Substitutions in a nanobody modelled against phosphoglycolate phosphatase

The target is phosphoglycolate phosphatase from Acidobacteriota, with the sequence: MRLVLFDIDGTLLSCGRQVGEMFLAALEEVYQRPCAIDGYSFAGKTDPQIVLDLLTAAGLERPAILERLPRMQQLYLGWLEERLDPERMRLLPGVREVLGRLASRRDLQLGLLTGNWRRGAMAKLGRFGLESHFPFGAFGDDGVDRPSLLPVALDRAERVSGRRFRAEETVIVGDSLLDVACGRAHGVPVLAVATGFTSGDALASGGASWVVENLLAAESLLSSHAA

The starting binder is a nanobody with the sequence: EVQLVESGGGLVQTGDSLRLSCAASGSTFGILFTAWFRQAPGKQRELVARVFSSGITNYADFAKVRFTISRDTAKQTVYLQMSSLRPEDTAVYYCAVFEDAFLYWGQGTQVTVSS

Predicted complex (target, then binder):
């Protein structure tokens, strides 16, 4: 049995610009500070890491940021649940078909490994009904630093499956260099999909175990390792 | 830690209405959403409707006009009101709850719509 942990944005789906717009608007409304994003990449970061990075750069100290974070989180997540426009979203190639096949396999355990707060993850996945494929996840609620999410995912996978997965029995499927770095920090192979903002060459140079164009191309690699 | 009991399924005729119920028990304070899914023979399970703890609802396109999801927070129960039923609505209907970090499923209730 093998554990397969999926990122969401750039791996399963794209929300376009609307999510970043809502995120920044919630930050500015709650903290009353403009946030400079020049040169800042959201890719692969947890939601709380993005908050800390942007507001520290805006001159706030960590305790002041954390004091108002629950208000920002509630505002952003409420907007996301209410306003996420399906016309500005798309599934990435092959996602619906491949997840449907993988979820029916008895030799695979699926889960989420995402920087999204869990309400945000569920709002995004829910627009396509994809949440039904994932019995559990690890989320931005579970840690600021993305590599810290993997031990949480392993503990929850054990609770769901009744067994502890080793690093060689686990694969991360993601689209960012931070997905690759997360796997490398724990000795977990990364199957990188070039469907986000990071090129296939950059993902390979960053140490991904496999790089494929999209999830349709990934399916056979997940099957062949199990065999 | 969450247990789900569906009820209200059965055999009905085209044009009939049914109300499905999903009663949740156990550790219910961390529920993010409750959803109804359905699975017809030979098909994948598909979303019908979902209600978040905030009260916000989402519907599949086929459900928007004929089905209504609602909840009774005092009873920890979520309902699916299905109207103008058609033979293509024949399926096992599943309640699902996302609580904390986990997805929980009921055992399903059969809805059969005869012509």
């Amino acid at each position: 049995m093998r554990l397969v942990l999926f990122d969401i944005d750039g791996t399963l789906l794209s929300c376009g610009r609307q999510v970043g717009e809502m995120f920044l608007a919630a930050l500015e409304e709650v903290y009353q500070r403009p946030c400079a994003i020049d040169g800042y990449s959201f890719a692969g970061k947890t939601d709380p890491q993005i908050v800390l990075d942007l507001l520290t750069a805006a001159g706030l100290e960590r305790p002041a940021i954390l004091e108002r974070l629950p208000r920002m989180q509630q505002l952003y997540l409420g907007w996301l649940e209410e306003r996420l426009d399906p016309e500005r979203m798309r599934l990435l190639p092959g996602v619906r078909e491949v997840l449907g096949r993988l979820a029916s396999r008895r030799d695979l355990q699926l889960g989420l490994l995402t920087g999204n707060w869990r309400r945000g993850a569920m709002a995004k996945l829910g627009r396509f009904g994809l949440e039904s494929h994932f019995p559990f996840g690890a989320f931005g609620d579970d840690g600021v630093d993305r590599p810290s999410l993997l031990p949480v995912a392993l503990d929850r996978a054990e609770r769901v499956s009744g067994r502890r997965f080793r690093a060689e029995e686990t694969v991360i499927v993601g689209d960012s260099l931070l997905d690759v770095a997360c796997g490398r920090a724990h000795g977990v192979p990364v199957l990188a999909v070039a469907t986000g903002f990071t090129s296939g060459d950059a993902l390979a140079s960053g140490g991904a175990s496999w790089v494929v164009e999209n999830l349709l191309a990934a399916e056979s690699l997940l099957s062949s390792h199990a065999a | 830690e969450v247990q789900l009991v569906e009820s209200g399924g059965g055999l009905v005729q085209t044009g009939d209405s049914l109300r499905l119920s999903c009663a949740a028990s156990g550790s219910t304070f961390g529920i993010l959403f409750t959803a109804w899914f359905r699975q017809a023979p030979g098909k994948q399970r598909e979303l019908v409707a979902r209600v978040f703890s905030s009260g916000i609802t989402n519907y599949a396109d086929f459900a928007k006009v004929r089905f209504t999801i609602s909840r009774d927070t005092a009873k920890q129960t979520v309902y699916l009101q299905m109207s103008s039923l058609r033979p293509e609505d024949t399926a096992v209907y599943y309640c699902a709850v996302f609580e904390d970090a986990f997805l929980y499923w009921g055992q399903g209730t059969q809805v059969t719509v005869s012509s």

Residues are numbered sequentially along each chain, not by an antibody scheme. Every structure and binding outcome here is predicted, and none is measured.

The first variant combines F52M in CDR2 with F102D and Y104N in CDR3, and it greatly underperforms the starting template in silico. In the template, binder Phe52 rests against target Glu81 and Ala123, binder Phe102 lies among target Phe136, Arg156, Arg159 and Val160, and binder Tyr104 hydrogen-bonds to that same Arg159. The variant cannot be placed reliably. Losing the large nonpolar surface of Phe102 is a plausible cause, although the three effects cannot be separated.

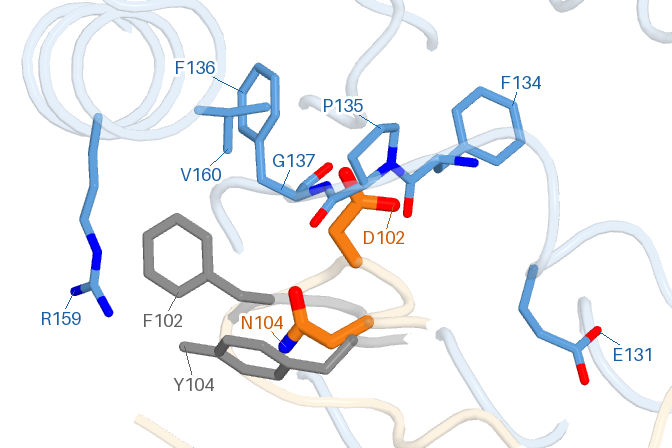
F102D and Y104N are overlaid on the template's pose near target Phe136, Arg159 and Val160, with old side chains gray, new ones orange and target residues blue. In every panel, a dashed line is a polar contact in that particular model; some don't hold up in repeat predictions, and the text doesn't count them.

With I56Y in CDR2, computed binding stays about level, and the template is retained. The isoleucine touches target Glu81 and Glu82 on a helix, whereas the tyrosine concentrates on Glu82 and hydrogen-bonds to it. The new bond may simply offset the lost packing.

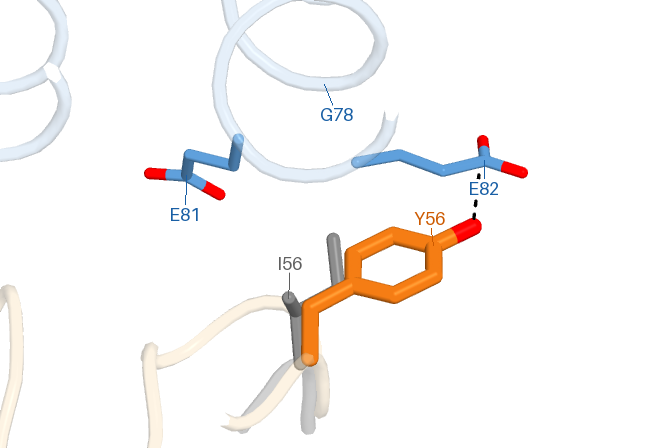
I56Y is shown beside target Gly78, Glu81 and Glu82.

Combining F52R, A101G and L103V sends computed binding sharply down. In the template, binder Ala101 and Leu103 form main-chain hydrogen bonds with Gly137 and Pro135, respectively, in a target loop. The variant has no dependable pose. A flexible glycine and a shorter, branched valine could loosen this pairing, but the arginine in CDR2 may also contribute.

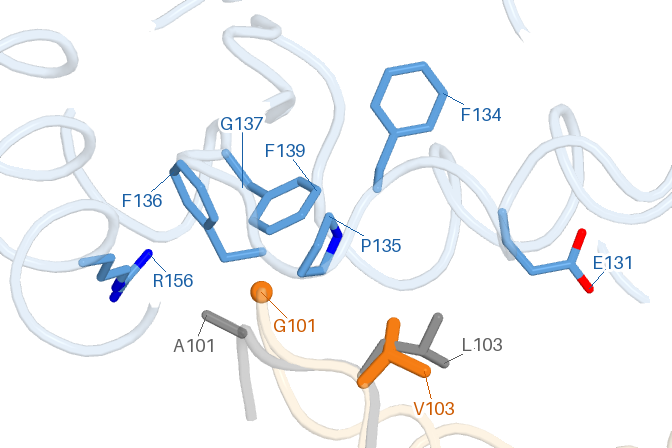
A101G and L103V are overlaid on the template's pose near target Pro135, Gly137 and Arg156.

The CDR1 substitution L32I outperforms the template in silico and is carried forward. Both leucine and isoleucine lie against target Arg118 and Arg119, so the contacts do not explain the gain. Branching closer to the backbone may give a better local fit.

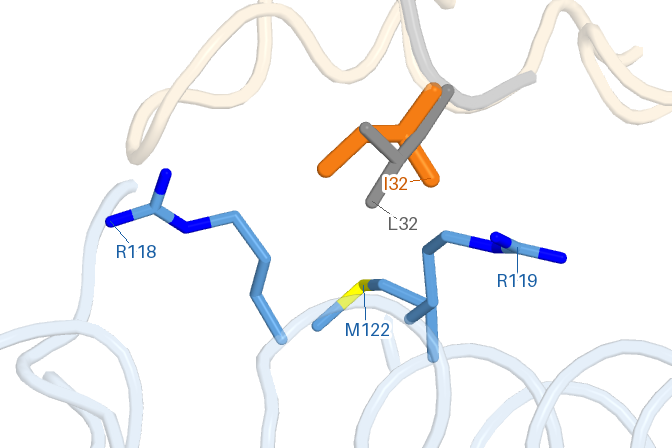
L32I is shown with target Arg118, Arg119 and Met122.

When G30D, F33H and F98Y are added together, computed binding goes down. Binder position 30 makes no lasting contact with either side chain, and Tyr98 keeps the phenylalanine's packing against target Met122 and Phe139. Binder His33 still meets target Met122 but not Glu131. Among the shifts elsewhere, binder Phe37 also leaves Glu131, and binder Asp100 loses its backbone hydrogen bond to target Arg118. These losses may outweigh the contacts gained, though no single substitution can be blamed.

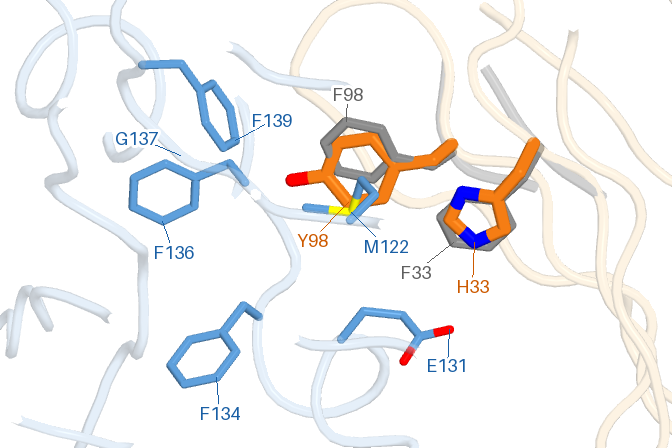
F98Y and F33H are shown near target Met122, Glu131 and Phe139.

On its own, F33H underperforms the same template in silico by a wide margin. Binder positions 33 and 37 again lose target Glu131, and binder Ile32 now parts from target Arg118 and Arg119. New contacts appear in CDR2 and CDR3, but in this background the smaller, more polar ring seems to unsettle CDR1.

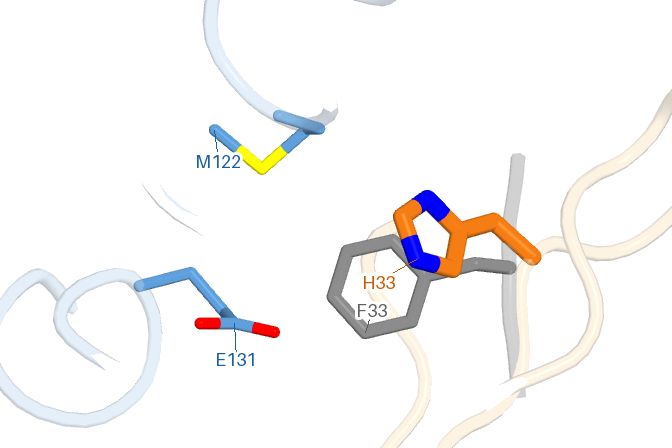
F33H is shown with target Met122 and Glu131.

Computed binding also falls steeply with L103P, which leaves the nanobody without a well-defined pose. Binder Leu103 lies against target Ser132 and Pro135 and pairs with the backbone of the latter. Proline has no amide hydrogen to donate and restricts the main chain, so it probably disrupts both the pairing and the packing.

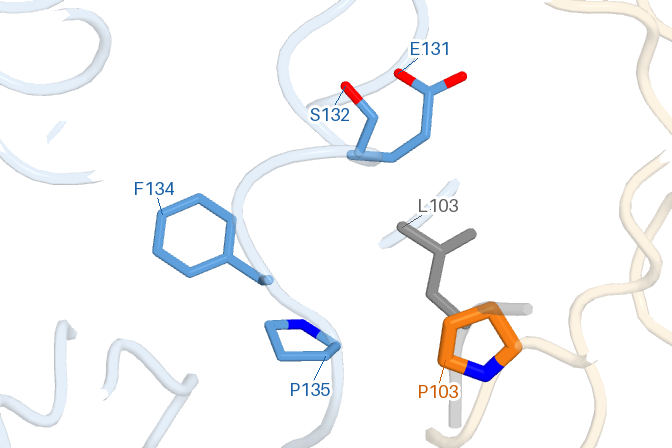
L103P is shown near target Ser132, Phe134 and Pro135.

A variant carrying F98P, A101V and F102L, all in CDR3, heavily underperforms in silico. It removes the rings that meet target Met122 and Phe139 and the patch around target Phe136, while enlarging the residue paired with target Gly137. No reliable pose emerges, so lost packing, crowding and a distorted loop all remain possible explanations.

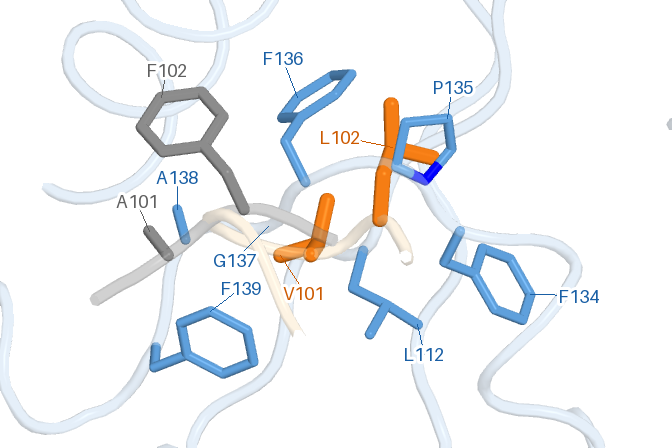
A101V and F102L are overlaid on the template's pose near target Phe136, Gly137 and Phe139.

With F29D, F52V and N58E, computed binding goes up, and all three enter the template. Binder position 29 has no stable target contact before or after, and Val52 keeps the phenylalanine's contact with target Glu81. Binder Asn58 only grazes target Glu81 and Arg127, whereas Glu58 forms a salt bridge with Arg127. This charge pair is an attractive explanation, but its contribution is not isolated here.

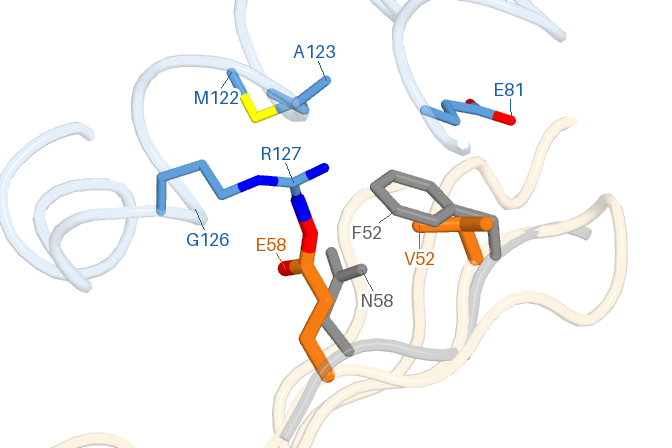
F52V and N58E are shown near target Glu81, Ala123 and Arg127.

The single substitution F98L drives computed binding far down. Leucine still touches target Met122 but no longer reaches target Phe139, and binder Ile32 loses its own contact with Met122. Hydrophobicity alone appears insufficient: the longer, flat ring probably serves to span the helical methionine and the loop phenylalanine.

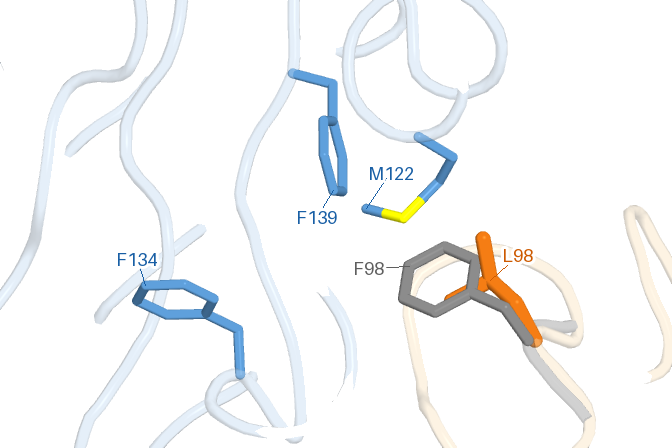
F98L is shown with target Met122, Phe134 and Phe139.

E58D performs on a par with the template in silico, and Glu58 stays. Aspartate is shorter by a methylene group yet still forms the salt bridge to target Arg127, whose long, flexible side chain can presumably accommodate either acid.

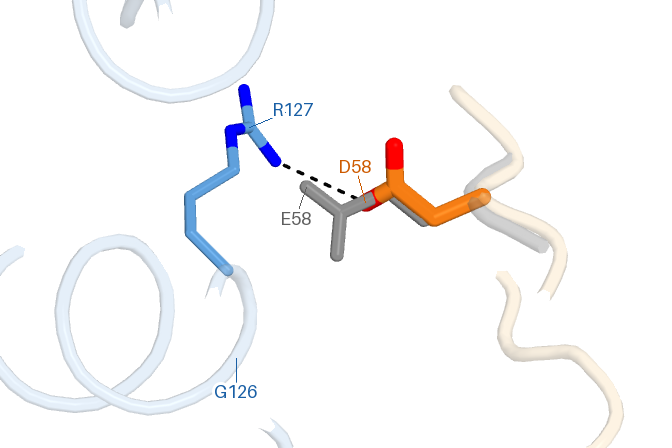
E58D is shown beside target Gly126 and Arg127.

F33H is next made on the template containing Asp29, Val52 and Glu58, where it outperforms in silico and is adopted. This time binder His33 keeps both target Met122 and Glu131 and adds a hydrogen bond to the glutamate, which a phenylalanine ring cannot offer. Binder Arg50 gives up its salt bridge to Glu131, while binder Phe37 and Leu103 gain contacts with target Gly129 and Glu131, respectively. The reversal suggests that the intervening substitutions let the histidine settle within bonding reach of the acid. An outcome in one background need not hold in another.

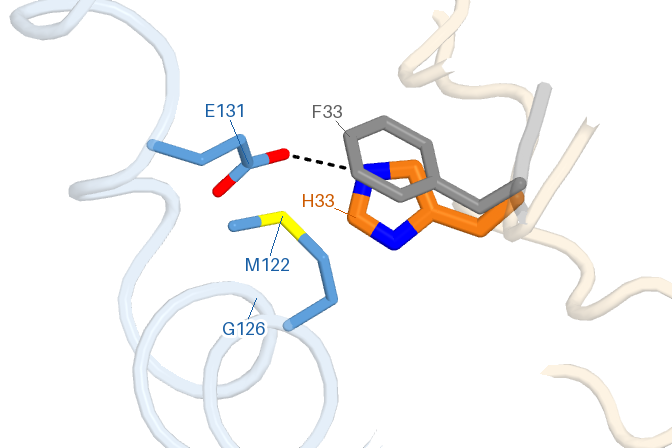
F33H is shown with target Met122, Gly126 and Glu131.

Computed binding goes down with R50Y in CDR2. Like the arginine, the tyrosine lies against target Gly126. It also reaches target Arg127, and binder Ser54 gains a hydrogen bond to target Glu81. However, binder Ala101 and Leu103 lose target Phe139 and Glu131, respectively, so the rigid ring may favor CDR2 contacts at the expense of CDR3.

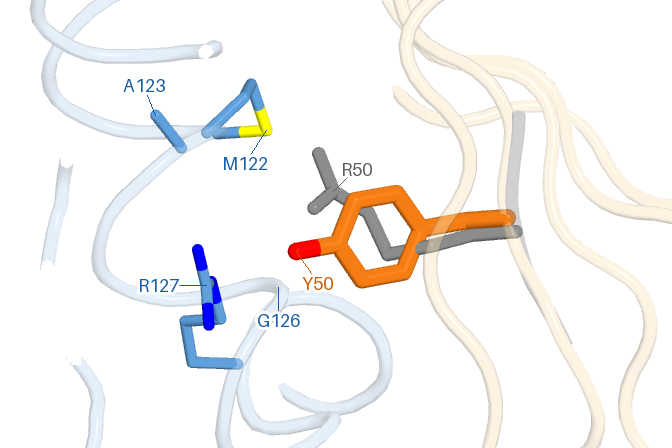
R50Y is shown near target Met122, Gly126 and Arg127.

Together, I32A, R50N and V52K underperform severely in silico. In the template, binder Ile32 covers target Arg118, Arg119 and Met122, binder Arg50 meets target Gly126, and binder Val52 just brushes target Glu81. Shortening the first two side chains could strip packing from that helix, but the variant's pose is too uncertain to confirm this.

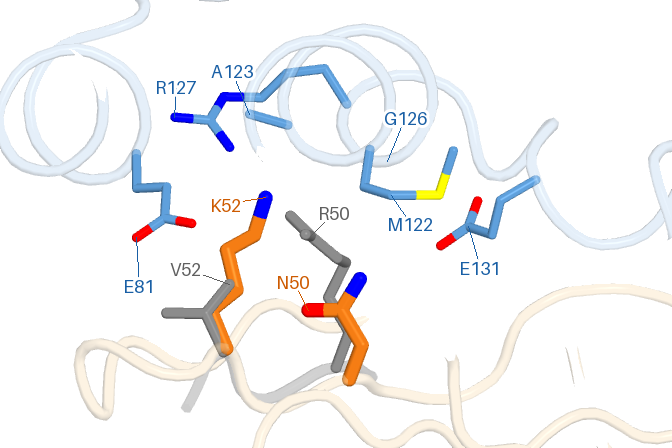
R50N and V52K are overlaid on the template's pose near target Glu81, Gly126 and Arg127.

The combination of I32Y, I56T and F98Y likewise takes computed binding a long way down. Binder Tyr32 holds none of the isoleucine's contacts, and Thr56 only skims target Glu81 and Glu82. Binder Tyr98 keeps target Met122 but trades Phe139 for a hydrogen bond to the backbone of target Phe134. Although CDR2 serines gain contacts, framework residues Phe37 and Leu47 leave target Gly129. The added hydrogen bonds apparently fail to repay the lost packing, with each substitution's share unresolved.

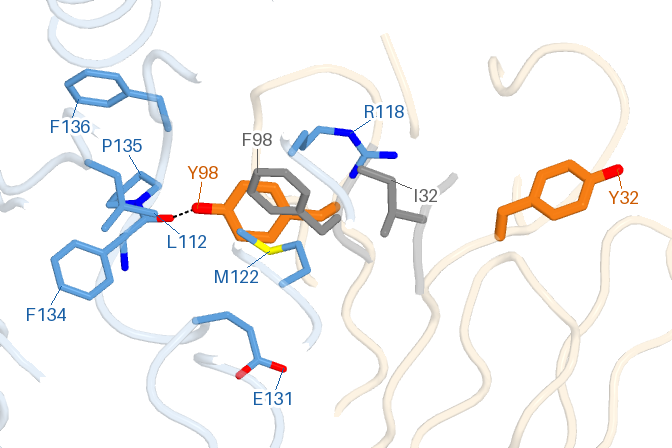
F98Y and I32Y are shown near target Arg118, Met122 and Phe134.

E58S leaves computed binding essentially unchanged and is not adopted. Serine loses the salt bridge and scarcely reaches target Arg127, while binder Ser54 gains a hydrogen bond to target Glu81. Either that bond compensates or the bridge contributes little, which cautions against crediting Glu58 alone for the earlier gain.

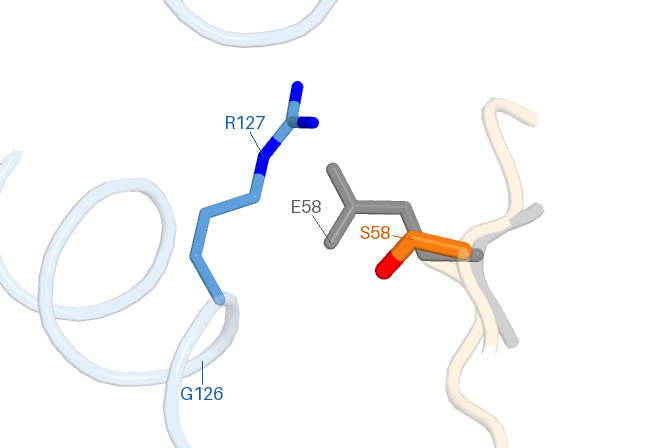
E58S is shown beside target Gly126 and Arg127.

The best design overall carries F29D, L32I, F33H, F52V and N58E. It far outperforms the starting nanobody in silico, with a confidently predicted interface, and its sequence is: EVQLVESGGGLVQTGDSLRLSCAASGSTDGIIHTAWFRQAPGKQRELVARVVSSGITEYADFAKVRFTISRDTAKQTVYLQMSSLRPEDTAVYYCAVFEDAFLYWGQGTQVTVSS

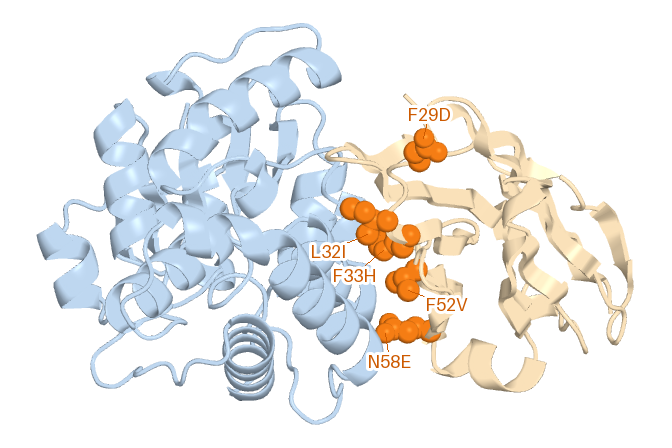
The final complex is shown with the target pale blue, the binder pale orange and the side chains that differ from the start as orange spheres.

Against this target, the predictions favor a CDR3 that pairs with the backbone of a target loop and surrounds that pairing with nonpolar side chains. Binder Ala101 and Leu103 bond to target Gly137 and Pro135, and binder Phe98 spans target Met122 and Phe139. Single substitutions argue strongly against proline at 103 and leucine at 98. A small residue at 101, Phe102 against target Phe136 and Val160, and Tyr104 bonded to target Arg159 also seem worth keeping, although they are altered only in combinations.

Along the target's helices, the predictions favor isoleucine at binder position 32, against target Arg118, Arg119 and Met122, and arginine over tyrosine at binder position 50. Histidine at 33 is favored only in the background containing Asp29, Val52 and Glu58, where it hydrogen-bonds to target Glu131. Other binder positions are more permissive: 56 accepts isoleucine or tyrosine, and 58 accepts glutamate, aspartate or serine. The changes to avoid are those that disturb the CDR3 main chain or sacrifice packing around target Met122 and Phe139, even when they add hydrogen bonds elsewhere.